Client: Which surface does this nanobody cover on its target, a DUF4258 domain-containing protein from Burkholderiales?

Target: MPRKPTKNQWETLIRHLSVESGSVFFTRHALARMRERQITRLQVLEVLQRGVIRREPEPDIKTGHTLCRMERAITGRNIGVVLALEDASAGAGIVVTALLIGE

Starting nanobody: QVQLVESGGGLVQPGGSLRLSCAASGFDFSKYFMNWVRQPPGKGLEWVSGILGSGDNDVYADSVEGRFTIIRDNDKKMVYLQMTSLKTEDTAVYYCAKDGLRALGGPRGGFKHEGQGTQVTVSS

Predicted structure:
């Protein structure tokens, strides 16, 4: 029986997905938020590749997916990226939003 | 038993529009990432679009972004694909699929379709 994934296991999965072309997808909502906040796709991928999880990942009761927030400071801005994952062995992730933390 | 029934395909000219429907039953619909995939003639399955259970988080393949819109109705257990600005390259059998995110982008991740699909033919 698999145990509850640790923060490190989620981070490892997310980093793996972020370096494979076609494994990270962006919702229309996320793209709109990125445009509003001047966050590029490359910055999102850098957050997913090199960021950390600081908040316990949350199951989304309506969908059954897990929402993970990766965080990284880039060019003086602390950027958060919320990624939806089916589980800790997911083959793809969906960026549901991106935000500026502390602004 | 899971059932997905696609409909709404047809013959259209380039630049035309169609709306595909998928009626779902036999599972807890709102819990699942729902997808459209298509099979062009002589080719394998190609992912087109997906939508998370909330209905506010839609994603698209680059080839259809800006032209297609995926919509779900959790009360009616329906998924739709509104297609506009159709091109001959969009010719395919279209299927809806309830497979999770794991099937979407993995190197082994083929989508599995349950229904017979609906044919879309874009031709002059």
């Amino acid at each position: 029986m698999p145990r509850k994934p640790t923060k490190n296991q989620w981070e490892t999965l997310i980093r793996h997905l972020s370096v494979e072309s076609g494994s990270v997808f962006f919702t229309r909502h996320a793209l709109a938020r990125m445009r509003e906040r001047q966050i590029t796709r490359l910055q999102v991928l850098e957050v997913l590749q090199r960021g950390v999880i600081r908040r316990e990942p949350e199951p989304d009761i309506k969908t059954g997916h897990t929402l993970c927030r990766m965080e990284r400071a880039i060019t003086g801005r602390n950027i958060g990226v919320v990624l939806a994952l089916e589980d800790a062995s997911a083959g793809a992730g969906i960026v549901v939003t991106a935000l500026l933390i502390g602004e | 038993q899971v059932q997905l029934v696609e409909s709404g395909g047809g013959l259209v000219q380039p630049g035309g529009s169609l709306r595909l429907s998928c009626a779902a039953s036999g599972f807890d619909f709102s819990k699942y990432f729902m997808n459209w995939v298509r099979q062009p003639p002589g080719k394998g399955l190609e992912w087109v679009s997906g939508i998370l259970g909330s209905g506010d988080n839609d994603v698209y393949a680059d080839s259809v972004e800006g032209r297609f819109t995926i919509i779900r109705d959790n009360d009616k257990k329906m998924v739709y694909l509104q297609m506009t600005s159709l091109k001959t390259e969009d010719t395919a059998v279209y299927y809806c699929a309830k497979d999770g995110l794991r099937a979407l982008g993995g190197p082994r991740g083929g989508f599995k379709h349950e229904g017979q699909g609906t044919q879309v033919t874009v031709s002059s």

Consultant: It covers a group of strands bearing the target's Phe25, His65 and Ile94, plus nearby loops and the helical Arg28. Numbering is sequential along each chain, with no antibody scheme. Every structure and outcome here is a computed prediction, with nothing measured in a lab.

Client: Is it correct that the binder mutant p.Asn57Thr outperforms the starting design, our baseline?

Consultant: Incorrect; it is predicted to underperform. Asn57 rests against the target's Thr27 and Val96, and with threonine the binder cannot be placed reliably. Branching close to the backbone may fit poorly here.

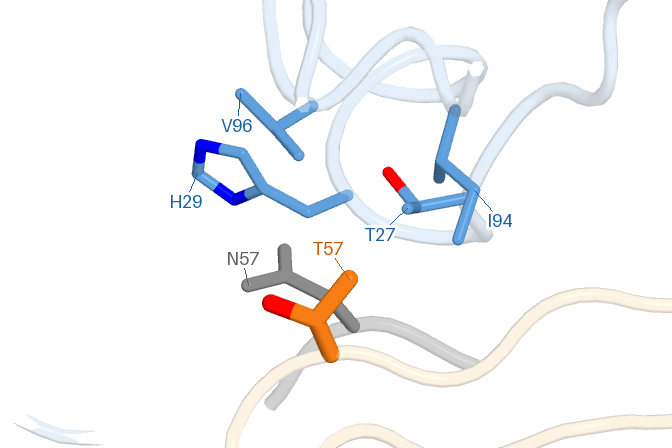
Binder substitution p.Asn57Thr, with the old side chain gray, the new one orange, and target residues including Thr27 and Val96 blue. In every panel, a dashed line is a polar contact in that particular model; the description keeps to bonds found in a majority of the models.

Client: What is the verdict on p.Leu52Tyr with p.Arg102Trp?

Consultant: Detrimental, by prediction. The binder's Leu52 touches target His65, while its Arg102 forms a salt bridge with target Asp87 and hydrogen bonds with Glu86 and Ser89. The two aromatics leave no dependable pose, and neither can be blamed separately.

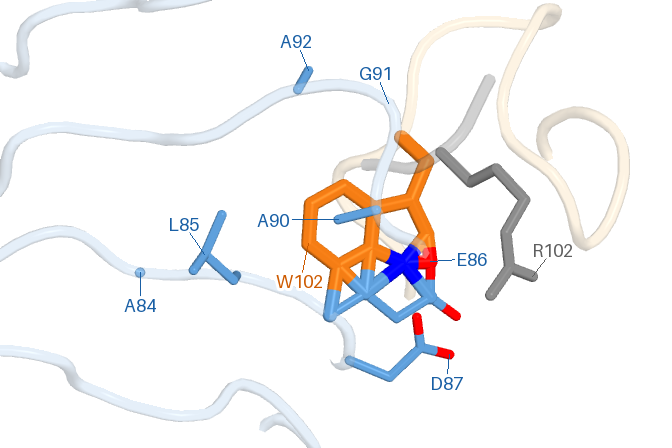
Substitution p.Arg102Trp beside target Leu85, Glu86 and Asp87.

Client: Is p.Asp58Arg a stronger binder than the baseline?

Consultant: No, it is modelled as weaker. Asp58 meets target Arg28 through a salt bridge and a hydrogen bond between backbones. The mutant's placement is uncertain, plausibly because two positive charges would face each other.

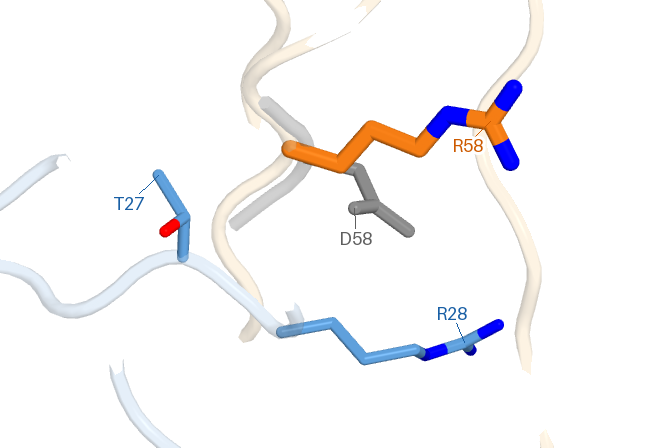
Substitution p.Asp58Arg with target Thr27 and Arg28.

Client: Would it be correct to say p.Asp58His beats the baseline?

Consultant: No; it is expected to bind less well. Histidine is mostly neutral and cannot replace the charge pairing with target Arg28. Its bulk may also matter, though no trustworthy pose emerges to show this.

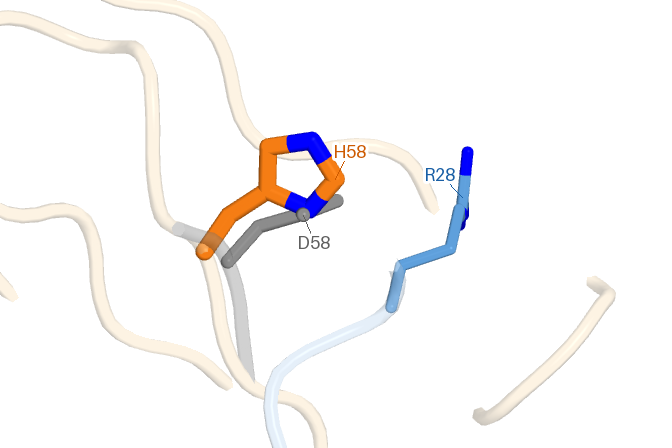
Substitution p.Asp58His next to target Arg28.

Client: Your verdict on p.Arg102Ser?

Consultant: Computed as detrimental, with the binding arrangement unresolved. Serine is short and uncharged, so it probably cannot engage the target's acidic Glu86 and Asp87 as arginine can.

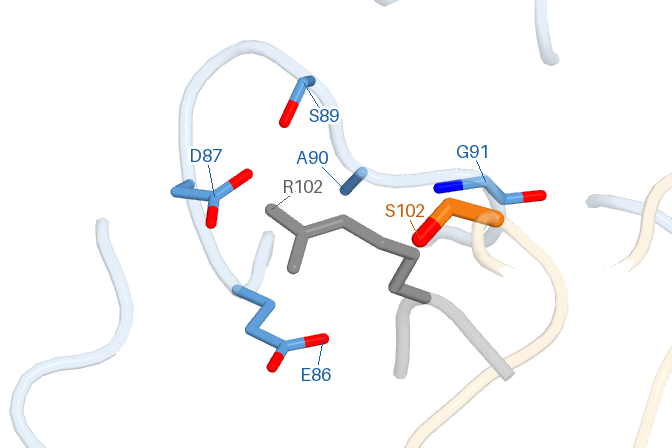
Substitution p.Arg102Ser near target Glu86, Asp87 and Ser89.

Client: Does p.Leu101Phe bind more strongly than the baseline?

Consultant: Yes, it is predicted to be stronger, and it becomes the baseline. Leucine lies against target Leu85, Glu86 and Ile94. Phenylalanine keeps those contacts and also reaches His65, suggesting that the broad ring covers this patch more fully.

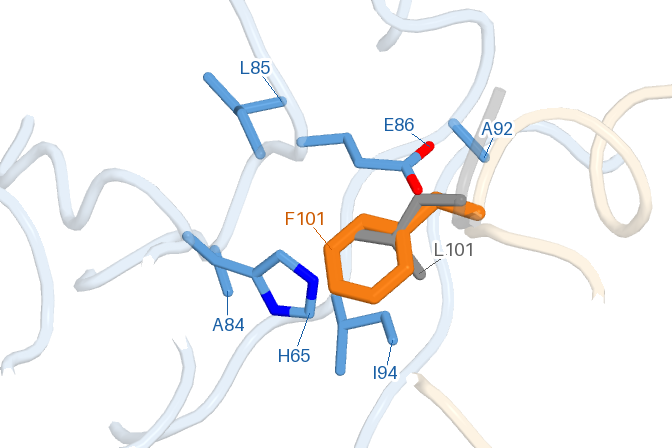
Substitution p.Leu101Phe among target His65, Leu85, Glu86 and Ile94.

Client: Is it correct that p.Ser30Tyr outperforms this new baseline?

Consultant: Incorrect; predicted performance is on par, so serine stays. Ser30 only grazes the target's Lys62 and Thr63, and tyrosine just brushes Lys62. The position seems too peripheral for a ring to add much.

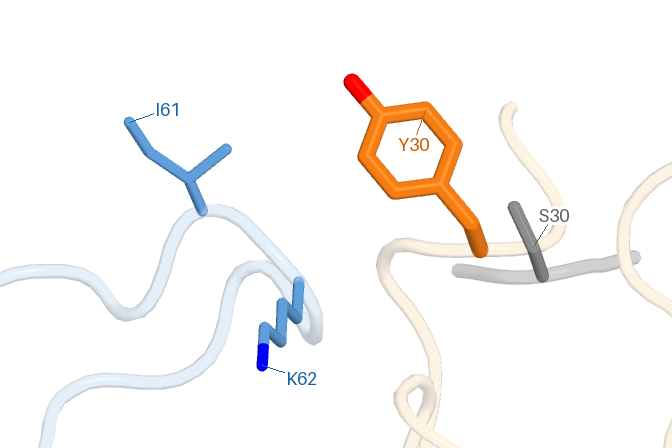
Substitution p.Ser30Tyr beside target Ile61 and Lys62.

Client: And the verdict on p.Arg102Asn?

Consultant: Strongly detrimental in the model. In this baseline, Arg102 forms salt bridges with both Glu86 and Asp87 of the target. Asparagine yields no credible pose, so polarity without arginine's charge and reach appears insufficient.

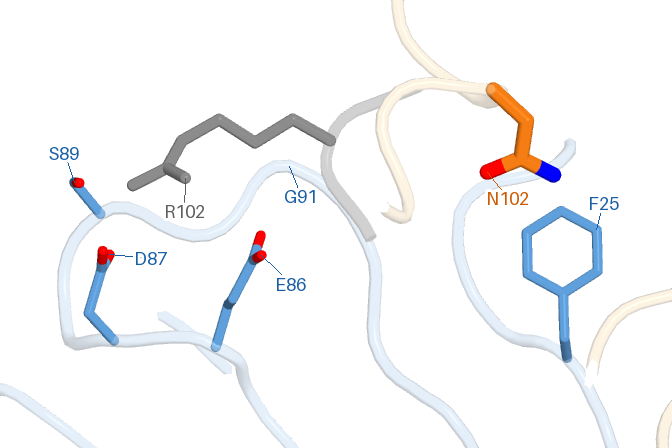
Substitution p.Arg102Asn, overlaid on the baseline pose, near target Glu86, Asp87 and Ser89.

Client: Do p.Lys31Tyr and p.Leu52Ile together make a stronger binder?

Consultant: No, a weaker one is predicted. Binder Lys31 skims the target around Lys62, and binder Leu52 now leans on target Ile94. The mutant has no reliable placement, so the contacts cannot say which substitution hurts.

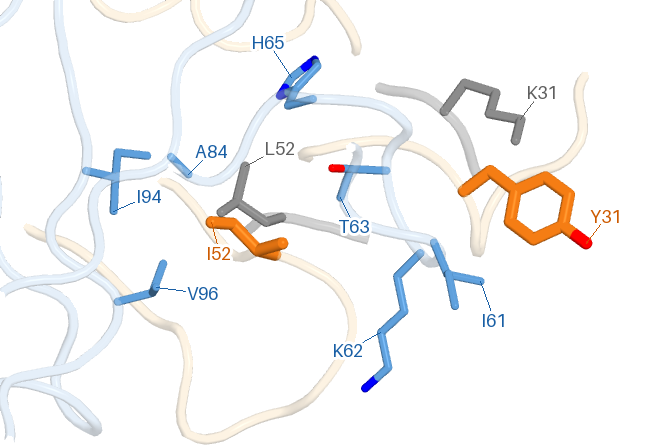
Substitutions p.Lys31Tyr and p.Leu52Ile with target Lys62, His65 and Ile94.

Client: Is it fair to say p.Lys31Ser with p.Arg102Asn outperforms the baseline?

Consultant: No; it is predicted to fall far short, without a convincing pose. Lys31 touches the target only lightly, whereas Arg102 pairs with target Glu86 and Asp87. Since p.Arg102Asn alone causes a large drop, it could account for this one.

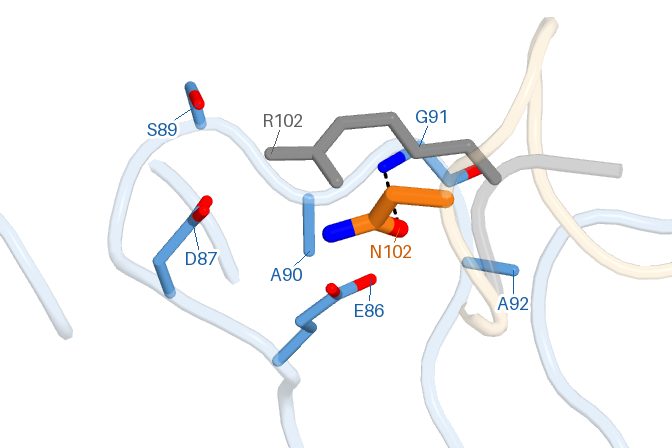
Substitution p.Arg102Asn alongside target Glu86, Asp87 and Ser89.

Client: What verdict does p.Gly100Arg get?

Consultant: Detrimental, as computed. Gly100 makes glancing contact with target Glu86. Arginine might seem a natural partner for that acid, but the complex becomes uncertain. Perhaps the binder's loop needs glycine's small size or flexibility.

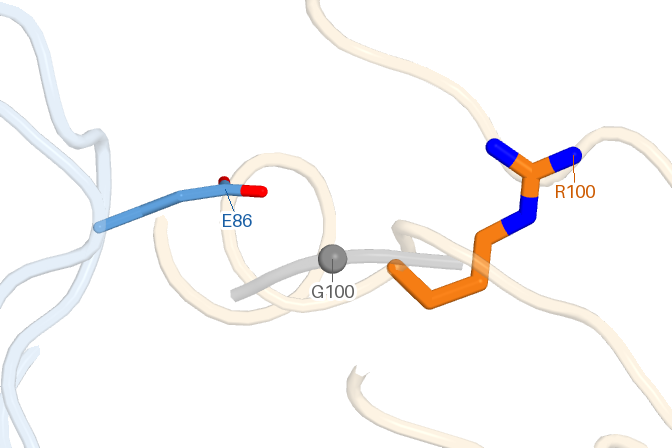
Substitution p.Gly100Arg next to target Glu86.

Client: Is the mutant with p.Asp56Gly and p.Asn57Gly a stronger binder?

Consultant: Yes, stronger by prediction, and both substitutions join the baseline. Position 56 gives up a faint touch on target His29, and position 57 goes from packing against target Thr27 and Val96 to grazing Thr27. Target Arg28 loses its packing and salt bridge with binder Asp58, but gains a salt bridge with binder Glu65 and a hydrogen bond with the backbone of binder Phe68. A more flexible loop may permit this exchange, though neither glycine can be credited alone.

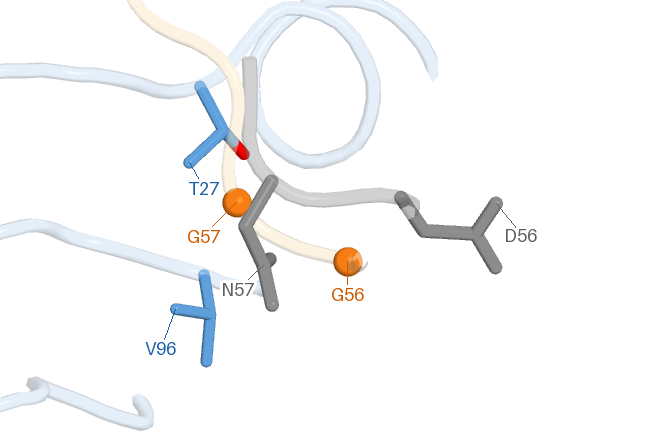
Substitutions p.Asp56Gly and p.Asn57Gly near target Thr27 and Val96.

Client: Is it correct that p.Gly53Pro outperforms that baseline?

Consultant: Correct, by a large predicted margin, so it is carried forward. Gly53 has no stable contact, whereas proline sits against target Thr63 and His65. Binder Leu104 also gains target Ala92, while binder Leu52 loses contact with His65. Proline probably supplies a compact nonpolar surface and steadies the loop.

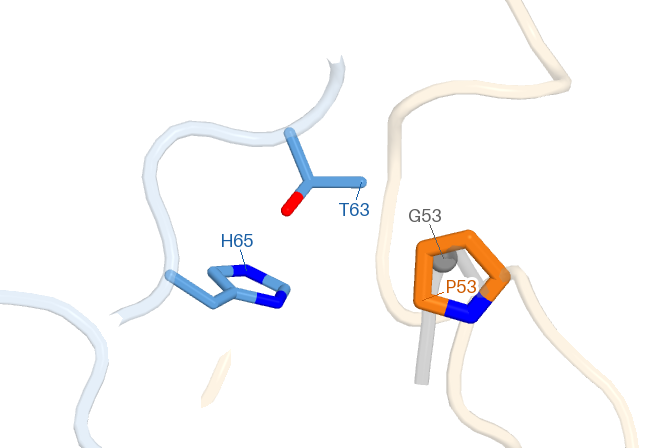
Substitution p.Gly53Pro beside target Thr63 and His65.

Client: What is the verdict on the reversal p.Phe101Leu?

Consultant: Strongly detrimental, the model says. Phenylalanine contacts target His65, Ala84, Leu85, Glu86 and Ile94, with a backbone hydrogen bond to Glu86. Leucine loses Ala84 and Glu86, and binder Pro53 comes away from His65. Binder Arg102 regains bonds to target Glu86, Asp87 and Ser89, but these apparently cannot make up for the ring.

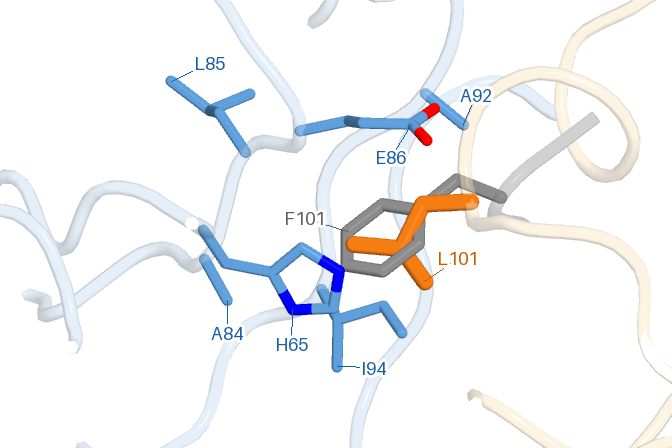
Substitution p.Phe101Leu among target His65, Ala84, Glu86 and Ile94.

Client: Does p.Leu52Val with p.Leu104Trp bind more strongly?

Consultant: No, it is expected to be far weaker. Both binder leucines touch target Ile94, and Leu104 also meets target Phe25 and Ala92. The mutant cannot be positioned with confidence. Valine may be too short, tryptophan too large, or both.

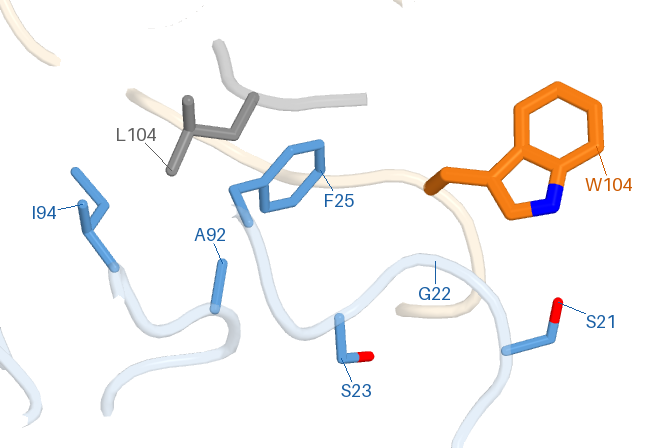
Substitution p.Leu104Trp, overlaid on the baseline pose, with target Phe25, Ala92 and Ile94.

Client: Is it correct that p.Lys31Arg with p.Val59Phe outperforms the baseline?

Consultant: Incorrect; predicted binding is much poorer. Position 31 still touches target Lys62. Valine at 59 contacts target Thr27, and phenylalanine adds Phe25 and Ile94, but the pose shifts. Binder Pro53 loses target His65, and target Arg28 trades the binder's Tyr60 and Glu65 for Asp58. The ring may push the binder out of position, although the two substitutions cannot be separated.

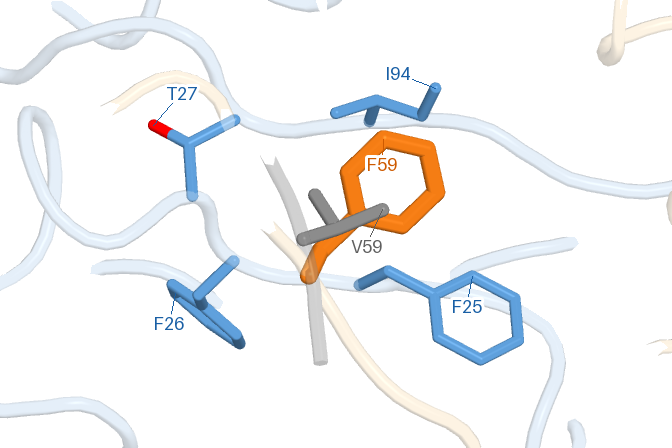
Substitution p.Val59Phe beside target Phe25, Thr27 and Ile94.

Client: Which design is best overall?

Consultant: The one carrying p.Gly53Pro, p.Asp56Gly, p.Asn57Gly and p.Leu101Phe. It is predicted to bind far better than the start, with a confidently modelled interface.

Its sequence: QVQLVESGGGLVQPGGSLRLSCAASGFDFSKYFMNWVRQPPGKGLEWVSGILPSGGGDVYADSVEGRFTIIRDNDKKMVYLQMTSLKTEDTAVYYCAKDGFRALGGPRGGFKHEGQGTQVTVSS

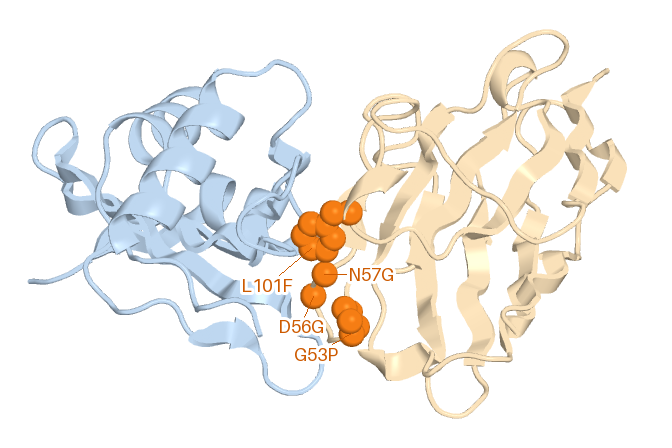
The whole final complex, with the target pale blue, the binder pale orange, and side chains that differ from the start as orange spheres.

Client: So what does this target want from a binder?

Consultant: The predictions favor well-fitted nonpolar packing across its strands. The clearest cases are binder Phe101, whose ring spans target His65, Ile94 and Ala84 through Glu86, and binder Pro53, against target Thr63 and His65. Around them, the binder's Phe33, Trp47, Leu52, Val59 and Leu104 cover the target's Phe25, Thr27, Ala92 and Ile94.

At the edges they favor polar partners. Target Arg28 is held by the binder's acidic Glu65, by Tyr60 and Thr69, and by the backbones of Asp58 and Phe68. Binder Arg108 hydrogen-bonds to the backbones of target Gly22 and Gly91. Glycines at binder positions 56 and 57 are favored as a pair. Binder Arg102 is worth keeping because every mutant replacing it fares worse, although it has no steady contact in the final complex to explain that.

In the binder, the predictions disfavor threonine at 57, arginine or histidine at 58, arginine at 100 and a return to leucine at 101. Large aromatics at 52, 59 and 104 also look risky, but that evidence comes only from paired substitutions.